Side-chain substitutions in a minibinder against an HPt domain-containing protein

The site on this HPt domain-containing protein from Phyllobacteriaceae posed a mixed chemical problem. Its leucines, phenylalanines and prolines offered nonpolar surface to bury, but they lay beside charged arginines and a helical stretch of small and polar residues. A 63-residue, three-helix minibinder had to accommodate all of these at once.

Target sequence: MRKQGAASGRQRCALRDDPLLNIPPSGHGALPISTDPFAPLRQRFLARCADQLAELKAAREGAPLPGNDPLIRLAHSLAGAAGTFGFPEISARASALETLLVDQEDASAIGAALDALIAEIERALK

Starting binder sequence: SEEEAEREAKIIAKMMISMLENLLEHGGPGPNDMKEVKNMMARQAKKPGMAERIVKQIRKQIQ

Predicted complex (target, then binder):
Amino acid sequence: MRKQGAASGRQRCALRDDPLLNIPPSGHGALPISTDPFAPLRQRFLARCADQLAELKAAREGAPLPGNDPLIRLAHSLAGAAGTFGFPEISARASALETLLVDQEDASAIGAALDALIAEIERALK
Amino acid sequence: SEEEAEREAKIIAKMMISMLENLLEHGGPGPNDMKEVKNMMARQAKKPGMAERIVKQIRKQIQ
Repeated sequence: MRKQGAASGRQRCALRDDPLLNIPPSGHGALPISTDPFAPLRQRFLARCADQLAELKAAREGAPLPGNDPLIRLAHSLAGAAGTFGFPEISARASALETLLVDQEDASAIGAALDALIAEIERALK
Repeated sequence: SEEEAEREAKIIAKMMISMLENLLEHGGPGPNDMKEVKNMMARQAKKPGMAERIVKQIRKQIQ
């Protein structure tokens, strides 16, 4: 009956049990980028975020959403990838958006969550 | 042995890179595949010197 974002198959920090497997967040400057062997993949993640930004802005501007499924899928994928590649703020915003979409919350709440996610992505891309 | 550790590190690095590239392409790995790979990698990285070997291989293979 009740299915929450925690049960959505999210693997938070999937590689964190091993120090070499953790991908530090680039936005907080915890560790130098030169110690992160996954930096090239993190850059590819950010490039993909830039592509997805257009979809998020279209959804924000009232693009039709037949049953929320496409945006739910985007939010779920983004939350997992962002957490893995060290963008916890993007992950949190994407996860919050996914929850609102799954719960079929009103357009005002979904719009605010979209704005927050868009802002975090734009912040990471600077 | 040194050769065996190097070979294992190369294999582990290739698996980790492939897993992350699949994440980039499809948005997220399946929960079972990810957990099993993560657990295996965590155990291998506890071996002395293996973490450094794996990081070196990751840098080499990503380049």

All structures and binding outcomes described here were computed, and none was measured.

In the starting model, binder helix 1 placed M16, L20, L23 and L24 against the target, and helix 2 contributed K38. Helix 3 ran past target L20, P37, F38, P40 and L41. Each mutant was compared with the working design, meaning the best design up to that point, which was initially the starting sequence.

(1) Substituting I to W at position 54 was predicted to diminish binding. On helix 3, I54 had rested against target L20, whereas the mutant could not be placed reliably on the target. The indole may have been too bulky for a spot that suited a branched aliphatic side chain.

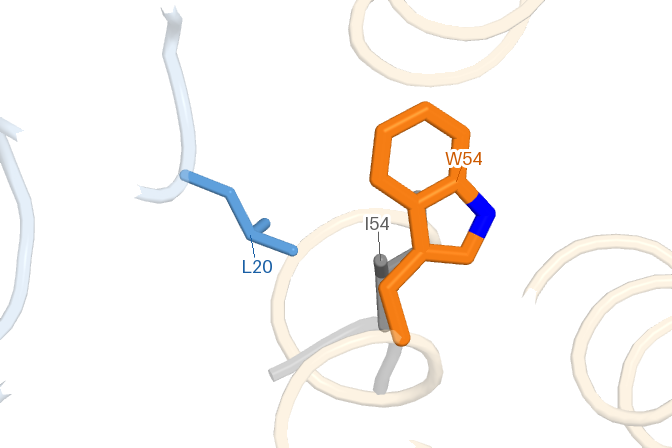
I to W at position 54 beside target L20, with the old side chain gray, the new one orange and the target blue. The close-ups each come from a single predicted structure, whose polar contacts are dashed; the description keeps to bonds found in a majority of the models.

(2) With R to W at position 59, the modelled interface deteriorated. R59 of helix 3 had lain against target P37, and no dependable binding mode remained after the change. A large, rigid ring system perhaps fitted there less readily than the flexible arginine chain.

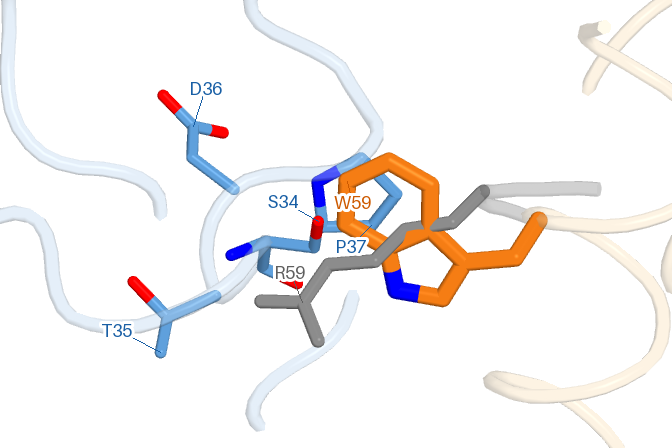
R to W at position 59, with target S34, T35, D36 and P37.

(3) Changing L to F at position 24 diminished predicted binding. L24 of helix 1 had nestled among target L41, R44, F45 and F85, with its backbone hydrogen-bonded to target R48. The mutant's placement was uncertain. Since phenylalanine is also nonpolar, size or shape was the likelier difficulty.

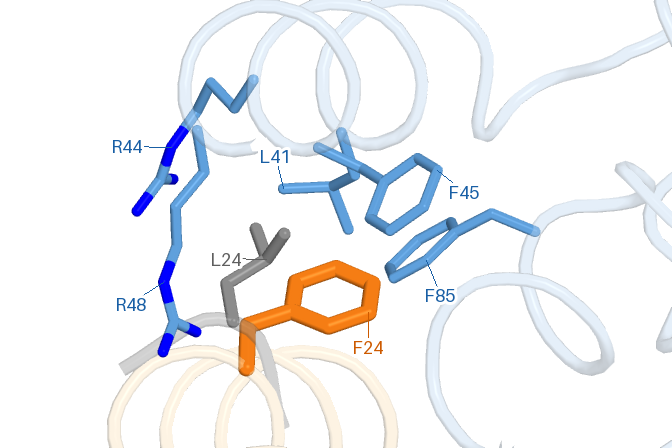
L to F at position 24, overlaid on the earlier pose, with target L41, R44, F45, R48 and F85.

(4) M to G at position 16 left predicted binding about the same. This helix 1 position lost its contact with target F38, but the binder shifted, bringing its I11, E36 and V37 against target D36, L41 and F38, respectively. These contacts may have offset the loss. The substitution was not retained.

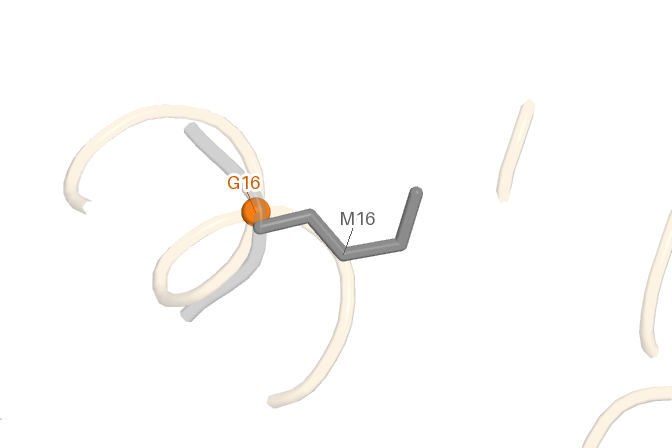
M to G at position 16, with the old binder overlaid on the new pose and no target residue close enough to draw.

(5) The modelled interface held roughly level after L to K at position 20. Binder L20, on helix 1, had touched target F38, L41 and F85, while lysine found no lasting partner. Burying a charge is costly, and the binder may have avoided that cost by moving, which brought its M40 onto target F38. Leucine was kept.

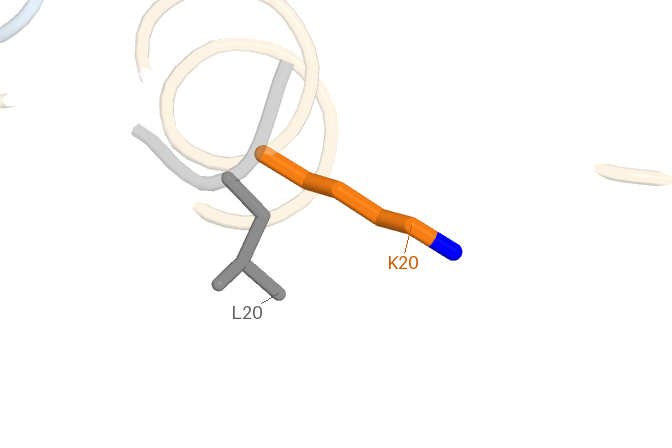
L to K at position 20, with the old binder overlaid on the new pose and no target residue in range.

(6) A mutant combining L to D at position 20, M to Q at 34, K to E at 38 and A to T at 42 was predicted to diminish binding. It removed the leucine facing the nonpolar cluster and the lysine touching target A14, while M34 and A42 had lacked stable contacts. No reliable complex emerged. A carboxylate among nonpolar groups was a plausible cause, though it was not tested alone.

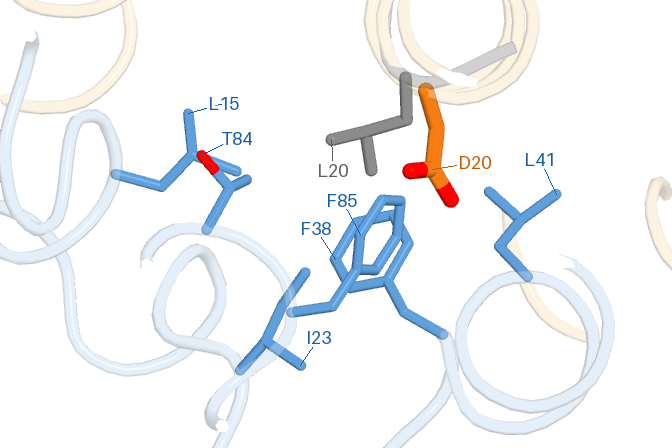
L to D at position 20, overlaid on the earlier pose, with target residues including F38, L41 and F85.

(7) P to N at position 29, M to T at 34, A to H at 42 and I to F at 58 together made the modelled interface deteriorate. Of the original residues, only I58 had steadily engaged the target, at P37 and F38. A ring there could have crowded them, but the mutant's orientation was unresolved and any of the four changes might have contributed.

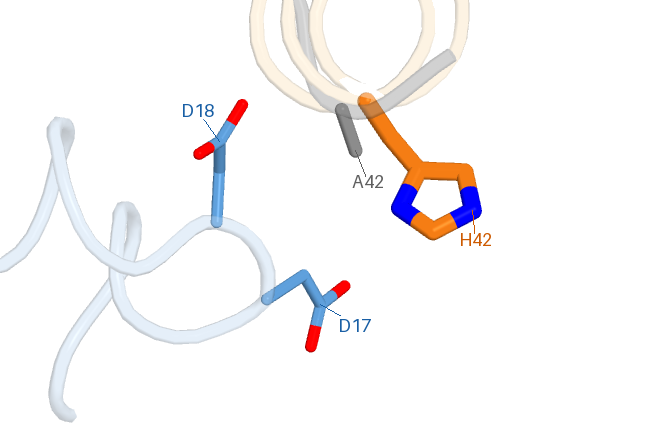
A to H at position 42, overlaid on the earlier pose, with target D17 and D18.

(8) E to Y at position 25 was predicted to diminish binding. E25 of helix 1 had only grazed target R48, yet the mutant had no well-defined placement. So slight a contact did not explain the result, although losing a negative charge near the target's arginines may have mattered.

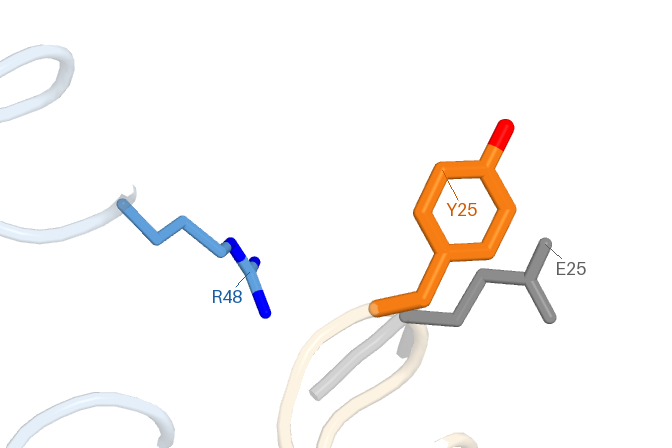
E to Y at position 25, overlaid on the earlier pose, with target R48.

(9) After A to L at position 51, predicted binding was essentially unchanged. The helix 3 alanine had touched target L20, and the larger leucine did not preserve that contact. In the shifted complex, binder I11, M15 and E36 met target D36, F85 and L41, respectively, possibly in compensation. The working design kept alanine.

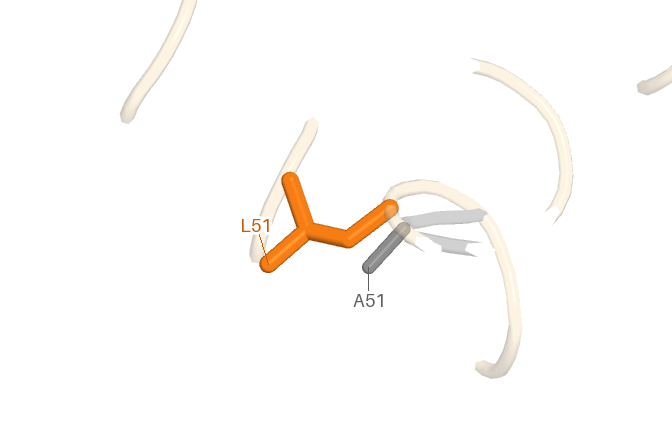
A to L at position 51, with the old binder overlaid on the new pose and no target residue near enough to show.

(10) The modelled interface deteriorated with L to W at position 23, K to W at 38, M to Q at 41 and I to V at 58. L23 had contacted target A81 and T84, K38 target A14, and I58 target P37 and F38, while M41 had no consistent partner. The mutant lacked a credible docking position. Added bulk or reduced packing at position 58 could have been responsible, but their effects were inseparable.

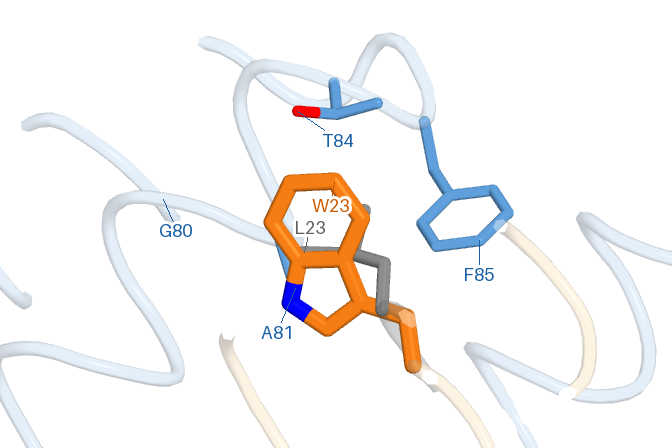
L to W at position 23, with target G80, A81, T84 and F85.

(11) Combining L to R at position 24, A to D at 51, I to L at 58 and R to E at 59 diminished predicted binding. All four original residues had touched the target, and the mutant could not be positioned with certainty. New charges facing target F45 and F85 from position 24, and target L20 from position 51, were plausible but unproven liabilities.

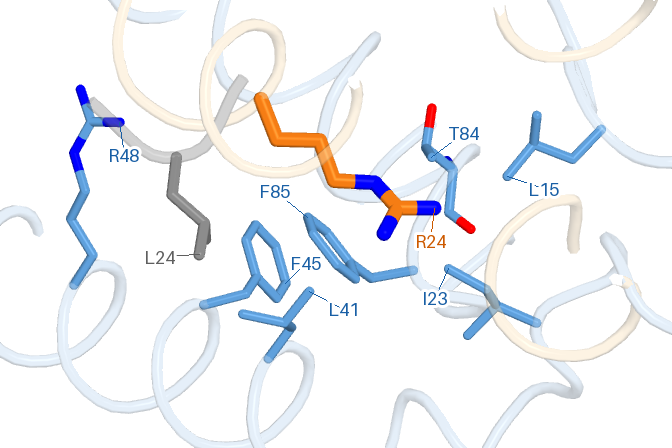
L to R at position 24, overlaid on the earlier pose, with target residues including L41, F45, R48 and F85.

(12) M to Y at position 34 made no appreciable difference to predicted binding. Although the binder moved, neither side chain held a persistent target contact from this helix 2 position, which was consistent with the neutral result. Methionine stayed.

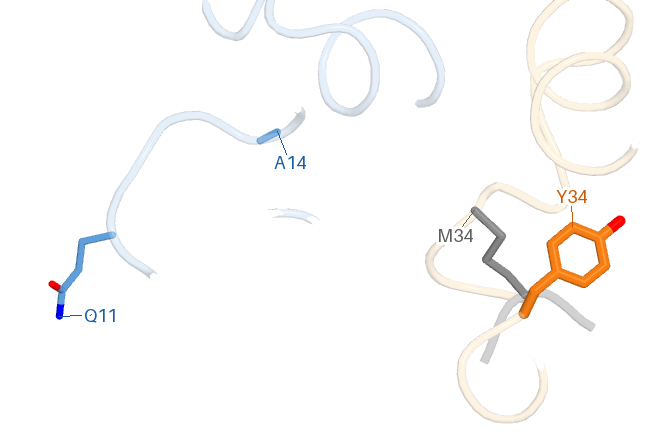
M to Y at position 34, with target Q11 and A14.

(13) E to Y at position 21, P to M at 29, M to N at 41 and A to P at 45 were jointly predicted to diminish binding. E21 had brushed target L41 and R44, and A45 target L20, while the other two had no regular contact. These sparse contacts did little to explain why the mutant lacked a reliable pose. Proline may have disturbed helix 2, but its effect was not isolated.

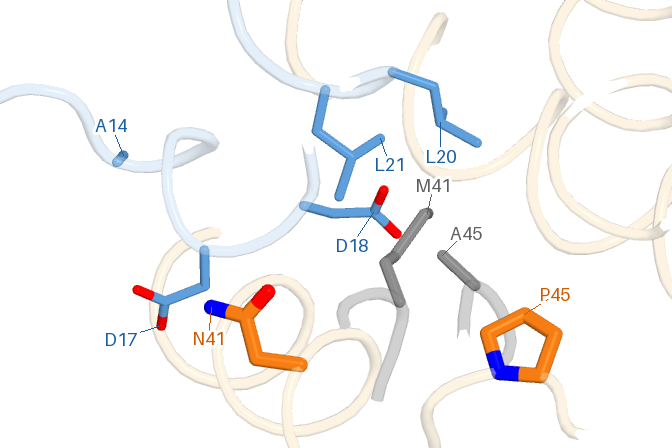
M to N at position 41 and A to P at 45, overlaid on the earlier pose, with target A14, D17, D18, L20 and L21.

(14) With K to F at position 38, the modelled interface neither improved nor deteriorated appreciably. The contact with target A14 disappeared, and the ring found no stable replacement. The binder instead shifted its E36 onto target L41 and its M40 and M41 onto target F38, suggesting that the lysine contact was replaceable. The mutant was set aside.

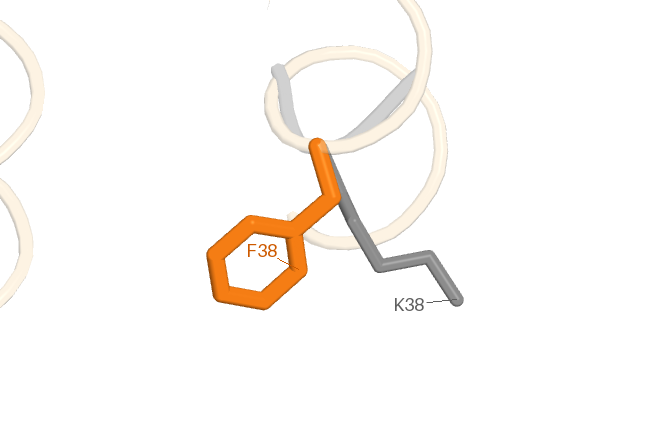
K to F at binder position 38, with the old binder overlaid on the new pose and no target residue in range.

(15) E to D at position 25 left predicted binding much as it was. As the pose moved, a marginal contact with target R48 gave way to an equally light one with target R44. Unlike tyrosine, aspartate preserved the negative charge, which may explain why it was tolerated. The starting sequence remained the working design.

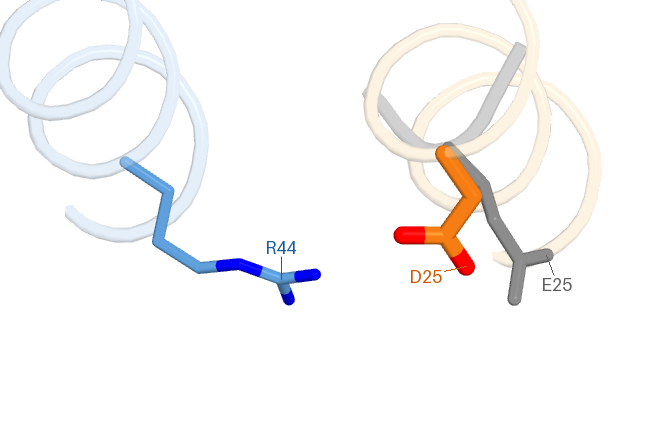
E to D at position 25, with the old binder overlaid on the new pose beside target R44.

(16) L to A at position 23 was predicted to boost binding greatly. Leucine had touched target A81 and T84 from helix 1, and alanine touched only T84. The binder resettled, forming a hydrogen bond from its G30 backbone to target T84 and bringing its V37 against target F38. The leucine had probably obstructed a closer fit against this target helix. This mutant became the working design.

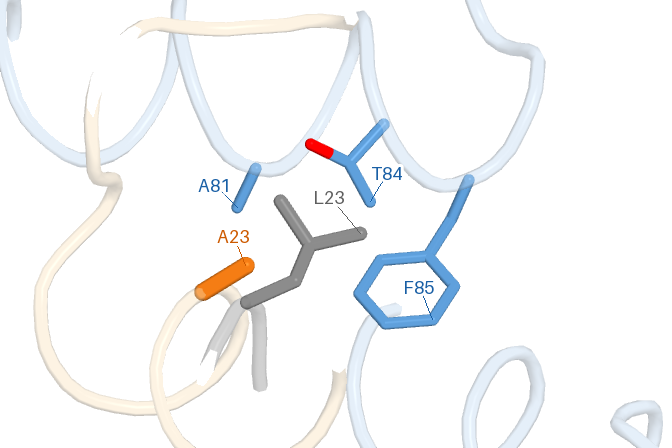
L to A at position 23, with target A81, T84 and F85.

(17) G to P at position 27, K to E at 38, V to I at 55 and I to L at 62 together improved the modelled interface. In the binder loop, glycine had skimmed target S77, G80 and A81, whereas proline sat against S77. K38, by then resting on target P19 and L20, became a glutamate that scarcely reached target I23 and P25. On helix 3, I55 retained the contact with target P37, and L62 those with target F38, P40 and L41. A stiffer loop may have helped, but the pose also shifted and no single substitution could be credited. All four were carried forward.

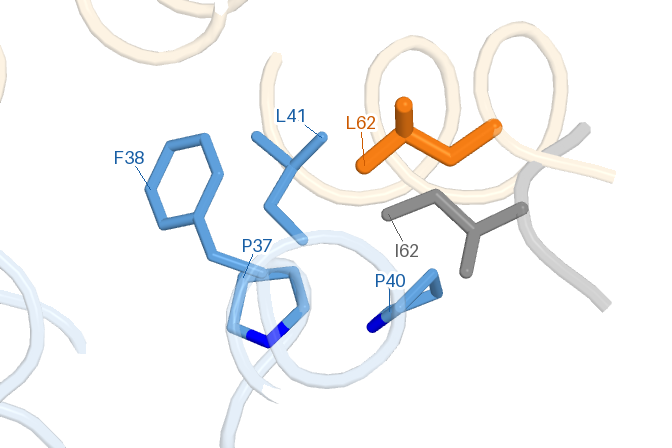
I to L at position 62, with target P37, F38, P40 and L41.

(18) Predicted binding stayed about level with R to F at position 59. Phenylalanine maintained the contact with target P37 and added one with target T35, to no clear benefit. An aromatic ring was thus tolerated here, and the earlier result with tryptophan could have reflected its greater size or the different binder background. Arginine was retained.

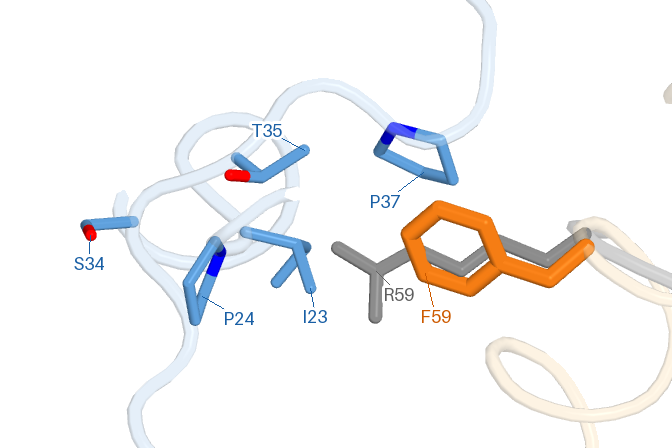
R to F at position 59, with target I23, P24, S34, T35 and P37.

(19) D to P at position 33 was predicted to boost binding. Aspartate had made only glancing contact with target T84, while the proline ring packed against it. Binder N32 and R59 also gained hydrogen bonds to the backbones of target G83 and T35, respectively. Proline is often well accommodated at the start of a helix, and here it may have steadied the entry into helix 2 while offering nonpolar surface to the threonine. The substitution was kept.

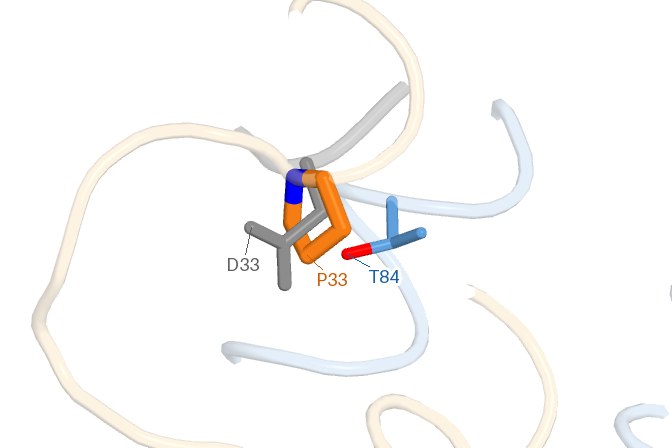
D to P at position 33, with target T84.

Mutant 19 was the best design overall, with a confidently modelled interface and predicted binding far above that of the start. It carried A23, P27, P33, E38, I55 and L62.

Final binder sequence: SEEEAEREAKIIAKMMISMLENALEHPGPGPNPMKEVENMMARQAKKPGMAERIIKQIRKQLQ

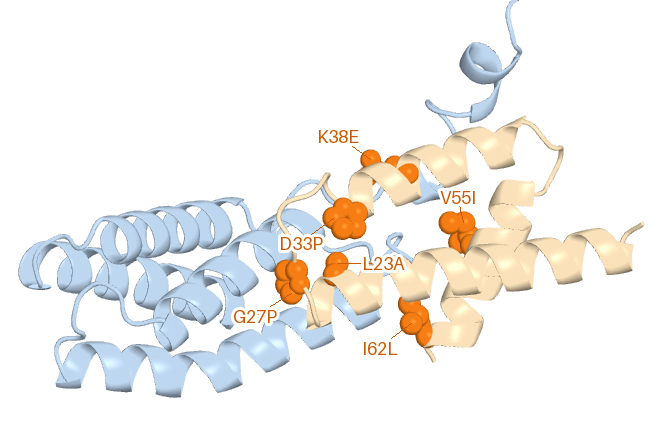
The final complex, with the target pale blue, the binder pale orange and the side chains that differ from the start as orange spheres.

For this target, the predictions favored a core of aliphatic side chains and methionine. Binder L20, L24, M34 and V37 together covered target F38, L41, F45 and F85, while binder M41, I55, I58 and L62 extended the packing across target L20, P37 and P40. Polar groups completed the interface: binder E21 and E25 formed salt bridges with target R44, the backbone of binder L24 bonded to target R48, and binder N32 and R59 bonded to the target backbone. Against the target helix spanning S77 to T84, the models preferred compact residues, most clearly alanine at position 23 and proline at 33, with proline at 27 supported only as part of a group.

The predictions disfavored tryptophan at binder positions 54 and 59, phenylalanine at 24 and tyrosine at 25, each tested in the starting sequence. Combinations that put charges on the nonpolar face also fared poorly, although lysine alone at position 20 was tolerated with a change of pose. Overall, the models rewarded close fit over added bulk, and the largest predicted gain came from making one side chain smaller.